# Fitting a nanobody to a helical face of a DUF4375 protein

The site on this DUF4375 domain-containing protein from Paenibacillus poses a problem of mixed chemistry. Its helices present aromatic rings and methionines alongside lysine and glutamate, with an arginine on a connecting loop. A binder has to cover the nonpolar surface without stranding those charges away from water. All the structures and outcomes described here are computed predictions, and none is an experimental measurement.

Target sequence: MLTKIKEEELMYDNIAWICIMPFILKIQGKSMETKFDLYWKLNDGQRGLYMFYSYHNHTKSIFEFFWFAFYFMSEVRSWIGLKNGMSFFNEPEIINIYEELETLIESKYKSVDGTWLKASPSDIEKDKELFVSVNKLYIRYNTQVPHTIKEMNSYIRNHKEEFIEFE

Starting nanobody: QVQLVETGGGLVQAGGSLRLSCATSGFTYLIVKGGWYRQAPGKERELVASITNGGSTEYADSVKGRFTISRDNAKNTISLEMNSLKPDDTAVYYCNIKTFYGDKPDNWGQGTQVTVSS

Folding the sequences together gives this model.
């Protein structure tokens, strides 16, 4: 499955989002089985884009950055997909951020028996040490993300047949 | 990688019961759908029972009312309780797990033999 684009869109700074947006929007709110079926019809690069933007679109605030990471780890158990996707694109710096965030959240919310305590977005308002730790990662994340997007754009432009079809 | 360990097979007389268990490695993988399949000598592999992440189940007509599939998401296990066993249930039983975000969508165990004597 390929995304249809105009030739001029290939050089847009958001070409990585353009390539995956139709698939993400198509399955929002759908069953886990529907998402599973789509995900495995995608190729490795498309799955990497899918995972990256599925999380990144929920990082507009420190509260979302924190809470959606907890949600992806504890509820949908999809955090590994972020790391695998960025491994495909050879993006170790964002993988390090994902791993540090995972370690932080597990240390606070995962019991020794593997069960998850409940978190809320307001937890970082009530716990200054947690806020400081999450904020350091959020700053690093926002600094790194433009570089990671640039590298994914470059990959797409060098492997157009994997992502796009010109109109 | 997802590793699957199947247990609970064996020899049982007709009318008896067995409980098959399939344990998965890595609590980080979401099991989207789990199932048990069986293959008798000279026959094609067939679905016995399946269960989705949401708890919806399917059963082959030949096992309805006798077999029960269940899952434990915390332990990443899929179990098949087999009651009122018949000689026709004799087969190798395979666990299949569909995982999200793993290496591949379908993961199969090595199989466990179930033999039902008359």

Residues are numbered sequentially along each chain, without an antibody numbering scheme. At the start, the nanobody's CDR3 lies across target Phe36, Tyr39 and Trp40 and reaches Met51 and Ser78, while CDR1 meets Met32, Glu33, Phe36 and Arg77. Each variant is made from the best design so far, called the baseline, and compared with it.

## CDR3 and the patch around target Met51

The first variant combines T99M and Y101F in CDR3, and it comes out ahead in the prediction. Binder position 99 keeps its backbone hydrogen bond to target Trp40. Phe101 holds the tyrosine's contacts with target Tyr39, Met51 and Ser78 and adds Ile80 and Gly81. Elsewhere, binder Asn53 meets target Met32, and binder Asn73 gains a backbone hydrogen bond to Arg77. Without its hydroxyl the ring may settle more easily into this largely nonpolar patch, though either edit could supply the gain. Both enter the baseline.

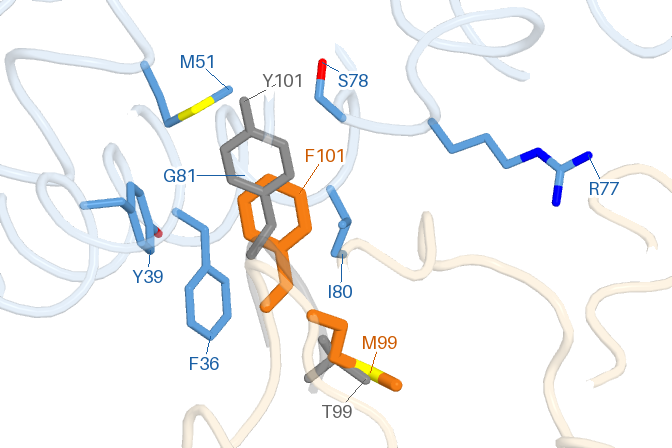
T99M and Y101F near target Phe36, Tyr39, Met51 and Ile80, with old side chains in gray, new ones in orange and target residues in blue. Here and below, any dashes link polar atoms that lie close in one sampled model; some don't hold up in repeat predictions, and the text doesn't count them.

F101K, at the same CDR3 site, is predicted to destabilize the complex severely. The phenylalanine sits among target Tyr39, Met51 and Ile80, whereas with lysine the nanobody cannot be placed reliably. The likely cost is losing the ring and bringing a charge into surroundings that cannot repay its lost hydration. Phe101 stays.

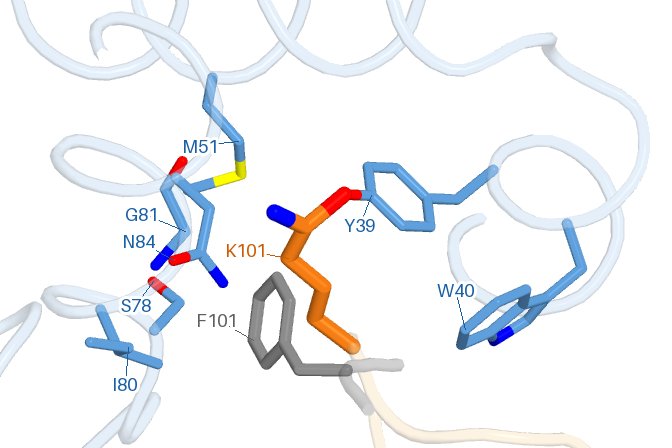
F101K among target Tyr39, Met51, Ser78, Ile80 and Gly81.

## CDR1, from target Arg77 to Phe36

The CDR1 edit T28S is predicted to be harmless, with no real gain either. Thr28 only grazes target Arg77, while serine forms a hydrogen bond to it, and binder Phe101 loses touch with Ile80. These changes may offset each other, or the new bond may be worth little in competition with water. The baseline keeps threonine.

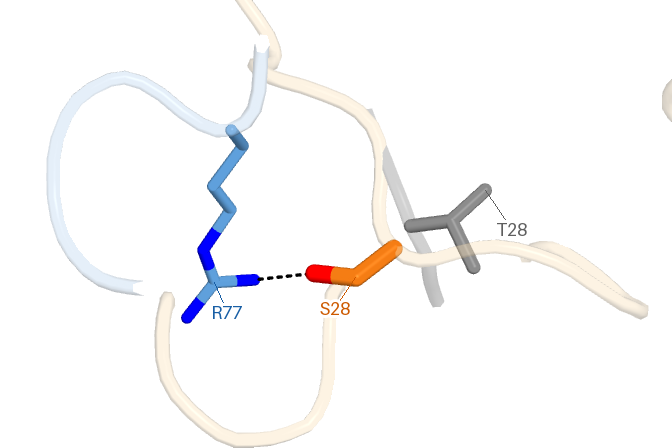
T28S beside target Arg77.

With Y29F and V32D, both in CDR1, the nanobody is expected to be a much weaker binder. In the baseline, Tyr29 leans on target Ile80, and Val32 fits against target Met32, Glu33 and Phe36. The variant has no dependable bound arrangement. Aspartate is the natural suspect, since it puts a carboxylate between nonpolar side chains and next to a glutamate, but the loss of the tyrosine hydroxyl is not tested separately. Neither edit is kept.

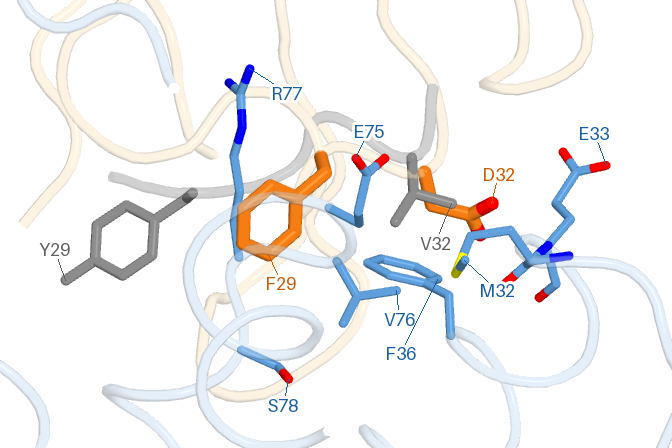
Y29F and V32D laid onto the baseline's pose, with target Met32, Glu33, Phe36 and Arg77.

## The helix bearing target Phe36 and its neighbours

Pairing L30S in CDR1 with F100M in CDR3 is predicted to be advantageous. Leu30 rests against target Met32, whereas serine only brushes Met32, Val76 and Arg77. Met100 retains the phenylalanine's contacts with target Lys35, Phe36 and Tyr39, but gives up Met32 and a backbone hydrogen bond to Trp40. The contacts gained earlier by binder Asn53 and Asn73 disappear, as does that between Phe101 and target Ile80.

The design thus improves while shedding contacts, so the contacts alone do not explain it. A flexible methionine may follow the helix surface better than a rigid ring, but this variant cannot separate the edits. Both are carried forward.

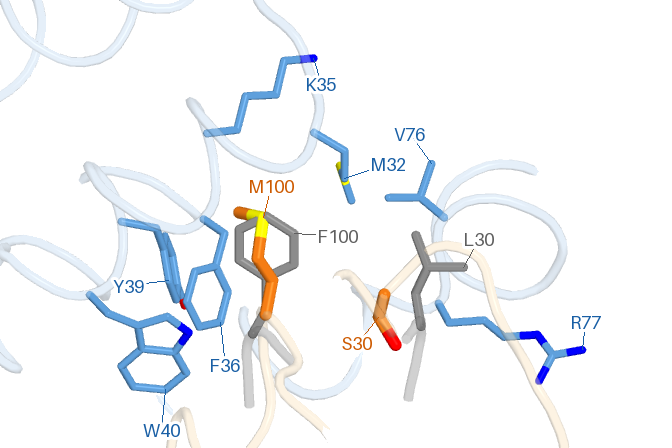
L30S and F100M with target Met32, Lys35, Phe36, Tyr39 and Arg77.

P105S, late in CDR3, comes out behind in the prediction. Proline and serine both lie against target Phe36 and Trp40, so no partner is lost. Proline's nonpolar ring probably suits those aromatic faces better than a hydroxyl does, and it may also restrain the loop. The baseline retains Pro105.

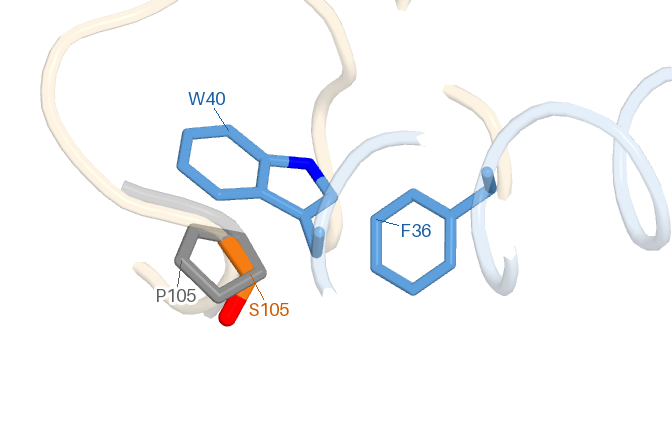
P105S next to target Phe36 and Trp40.

A variant carrying T28S and F101I is predicted to be harmful. This time Ser28, like threonine, makes only glancing contact with target Arg77. In the current baseline Phe101 touches target Tyr39, Met51, Val76 and Ser78, while isoleucine reaches just Ser78 and Ile80. Since T28S alone is about neutral in an earlier baseline, the likelier cause is that a short, branched side chain cannot span the patch as the ring does. Both edits are dropped.

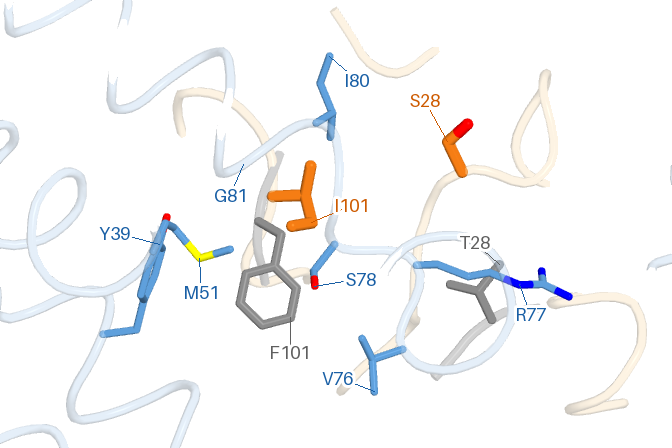
T28S and F101I with target Tyr39, Met51, Arg77, Ser78 and Ile80.

## CDR3 along target Phe36 and Trp40

M99L is predicted to stabilize the complex greatly. Leucine makes the same backbone hydrogen bond to target Trp40 as methionine, and the gains appear elsewhere: binder Asn53 returns to target Met32, and Phe101 to Ile80. This suggests an indirect effect, in which the less flexible leucine helps set the shape of CDR3, although the contact changes are modest for so large a gain. Leu99 joins the baseline.

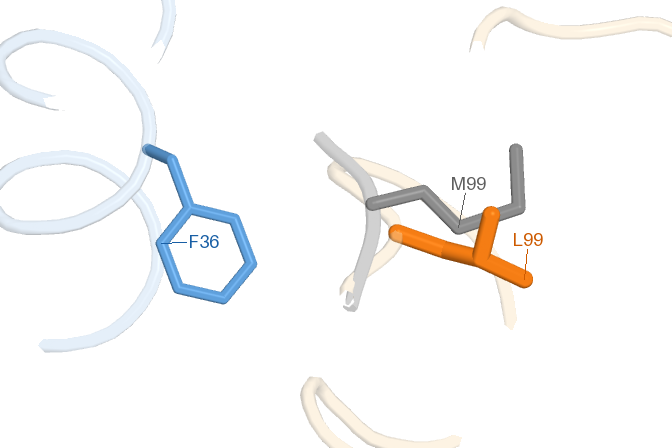
M99L near target Phe36.

One residue earlier in the loop, K98L is predicted to be highly damaging. Lys98 lies against target Phe36, and with leucine no trustworthy complex emerges. A lysine beside an aromatic ring can offer both a long methylene chain and a cation, and its charge may also help organize the binder's own loops. Leucine lacks the reach and the charge, though which matters here is unresolved. Lysine is retained.

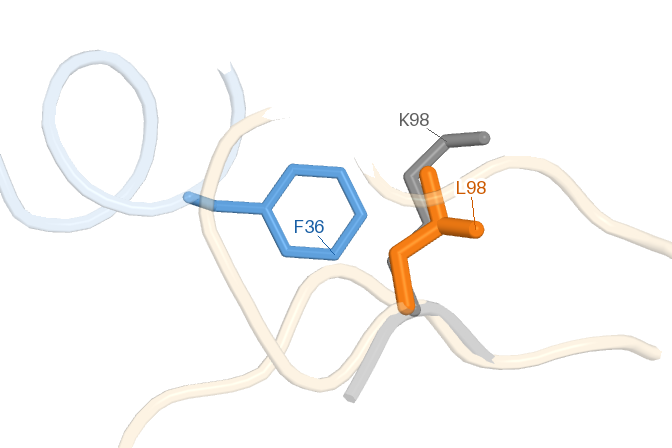
K98L superimposed on the baseline's pose beside target Phe36.

The L99F variant is expected to be a weaker binder. The backbone hydrogen bond to target Trp40 survives, but binder Phe101 loses Ile80 and Gly81. Threonine, methionine, leucine and phenylalanine all make that bond, so it cannot account for their differences. Side-chain shape at 99 more plausibly governs how the neighbouring residues are presented, with a ring perhaps too bulky. Leu99 remains.

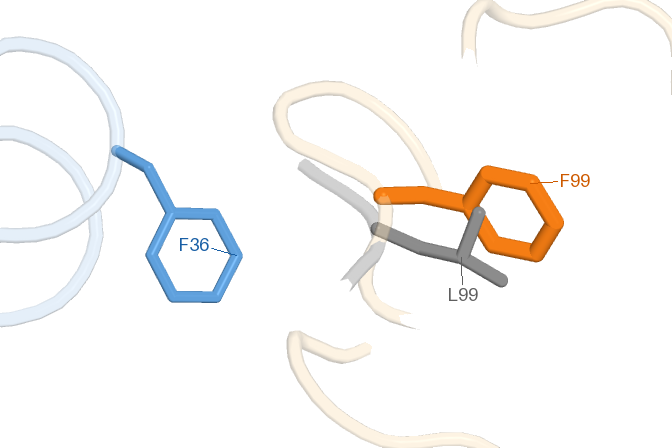
L99F near target Phe36.

Together, the CDR3 edits M100W and K104I come out far behind in the prediction. In this baseline Met100 lies along target Lys35, Phe36 and Tyr39 and has a backbone hydrogen bond to Trp40, which binder Lys104 only skims. The variant's placement is too uncertain to yield contacts. The indole may be too large for the methionine's space, or replacing a peripheral charge with a branched hydrophobe may disturb the loop. The baseline is unchanged.

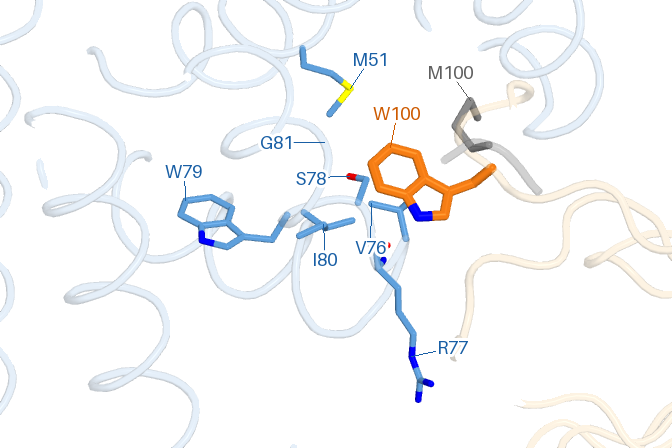
M100W laid onto the baseline's pose, with target Met51, Val76, Ser78, Trp79 and Ile80.

## The flanks at target Glu33 and Ile80

In CDR1, K33G is predicted to be very harmful. Binder Lys33 has only marginal contact with target Glu33, yet the glycine variant finds no convincing position on the target. So slight a contact hardly explains the loss. The opposite charges may attract at a distance, or glycine may loosen the backbone next to binder Val32. Lys33 is kept.

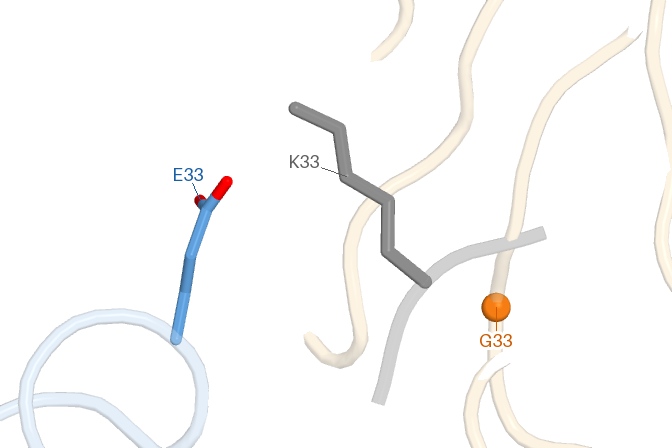
K33G overlaid on the baseline's pose near target Glu33.

Combining Y29H in CDR1 with F101S in CDR3 is predicted to destabilize the complex sharply. Both original rings touch target Ile80, and Phe101 also covers Tyr39, Met51, Ser78 and Gly81. With smaller, more polar replacements, the binding geometry is unresolved. Uncovering that patch would fit the earlier results at 101, but histidine may share the blame. Neither edit goes forward.

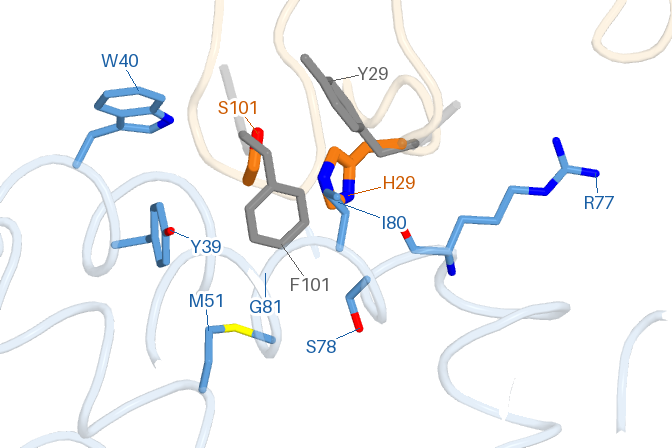
Y29H and F101S placed on the baseline's pose, with target Tyr39, Met51, Ser78 and Ile80.

Y29S with the CDR3 edit D103P is expected to give a far weaker binder. Tyr29 normally rests on target Ile80 and Asp103 scarcely reaches Trp40, and no reliable contacts can be assigned to their replacements. Serine may leave Ile80 exposed, while proline may force an unsuitable bend in CDR3. Each edit of Tyr29 has come with a second edit, so the tyrosine's own importance is uncertain. The baseline stands.

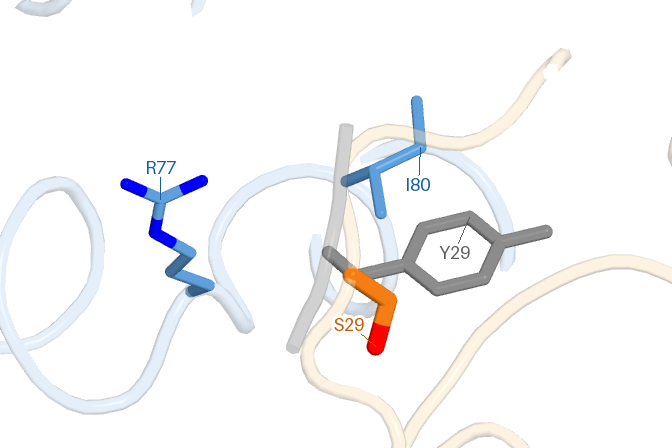
Y29S near target Arg77 and Ile80.

## CDR3 around target Tyr39

M100F, which restores the starting residue, falls far behind in the prediction. Phenylalanine keeps the contacts with target Lys35, Phe36 and Tyr39 and the backbone hydrogen bond to Trp40, and it even adds Met32. The contacts offer no explanation, though the ring may fit only with some strain. This single edit does isolate a preference for methionine, suggesting that F100M contributes to the earlier gain made with L30S. Met100 stays.

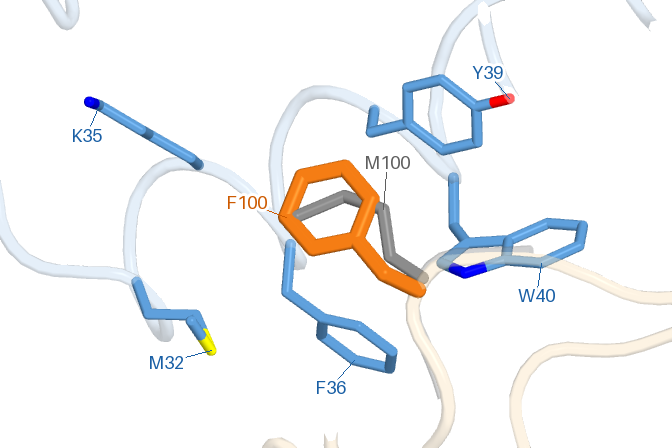
M100F against target Met32, Lys35, Phe36, Tyr39 and Trp40.

The combination of F101Y and D103A is predicted to be damaging. Tyr101 keeps target Tyr39, Met51 and Ser78, but trades Ile80 and Gly81 for Val76 and a backbone hydrogen bond to Asn84. Ala103, like aspartate, only grazes target Trp40, and binder Met100 loses its backbone bond to that residue. The hydroxyl may shift the ring and the loop with it, in keeping with the first variant, although D103A could contribute. Both edits are set aside.

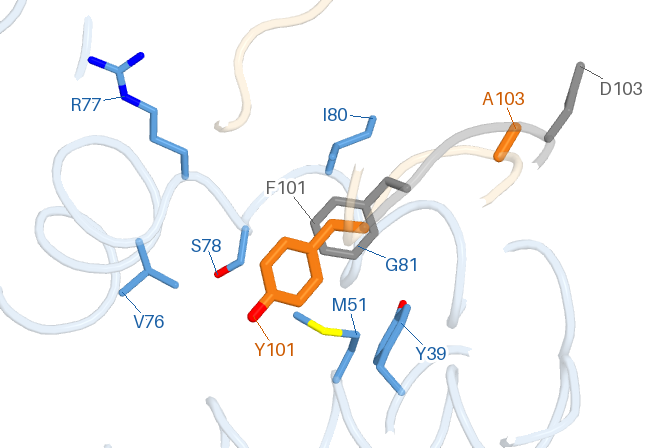
F101Y and D103A with target Tyr39, Met51, Val76, Ser78, Ile80 and Gly81.

## The whole interface

The best design carries L30S, T99L, F100M and Y101F. It comes out far ahead of the starting nanobody in the prediction, and its interface is modelled with moderate confidence.

Final sequence: QVQLVETGGGLVQAGGSLRLSCATSGFTYSIVKGGWYRQAPGKERELVASITNGGSTEYADSVKGRFTISRDNAKNTISLEMNSLKPDDTAVYYCNIKLMFGDKPDNWGQGTQVTVSS

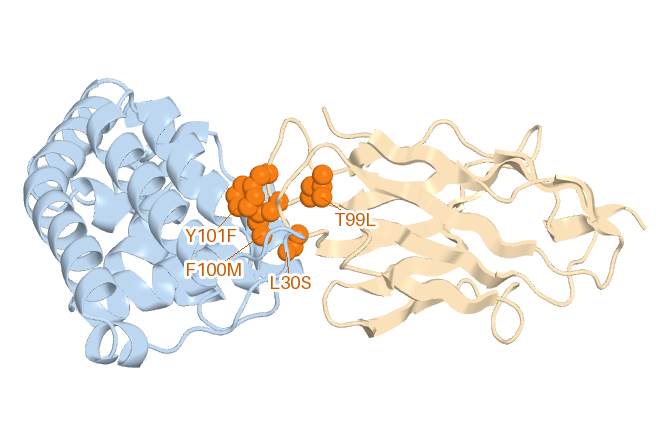
The final complex, with the target in pale blue, the binder in pale orange and the side chains changed by L30S, T99L, F100M and Y101F as orange spheres.

The predictions favor an interface carried by CDR3, with closely fitted nonpolar side chains. They prefer leucine at binder position 99, where the backbone bonds to target Trp40, and flexible methionine at 100, along Lys35, Phe36 and Tyr39. At 101 they favor a plain aromatic ring reaching from target Tyr39 and Met51 to Ile80. Binder Lys98 and Pro105, both against target Phe36, are worth preserving, as is Lys33 near target Glu33.

On the weaker evidence of paired edits, CDR1 should keep aromatic Tyr29 at target Ile80 and small, nonpolar Val32 beside target Met32 and Phe36. Serine is accommodated at binder positions 28 and 30, without a demonstrated benefit of its own.

The predictions disfavor charged, small or branched residues at 101, aromatic rings at 99 and 100, leucine at 98, serine at 105, glycine at 33 and probably an acid at 32. An added contact or hydrogen bond is a poor guide on this surface, where the computed gains seem to depend more on side-chain shape and on how the loop sits against the helices.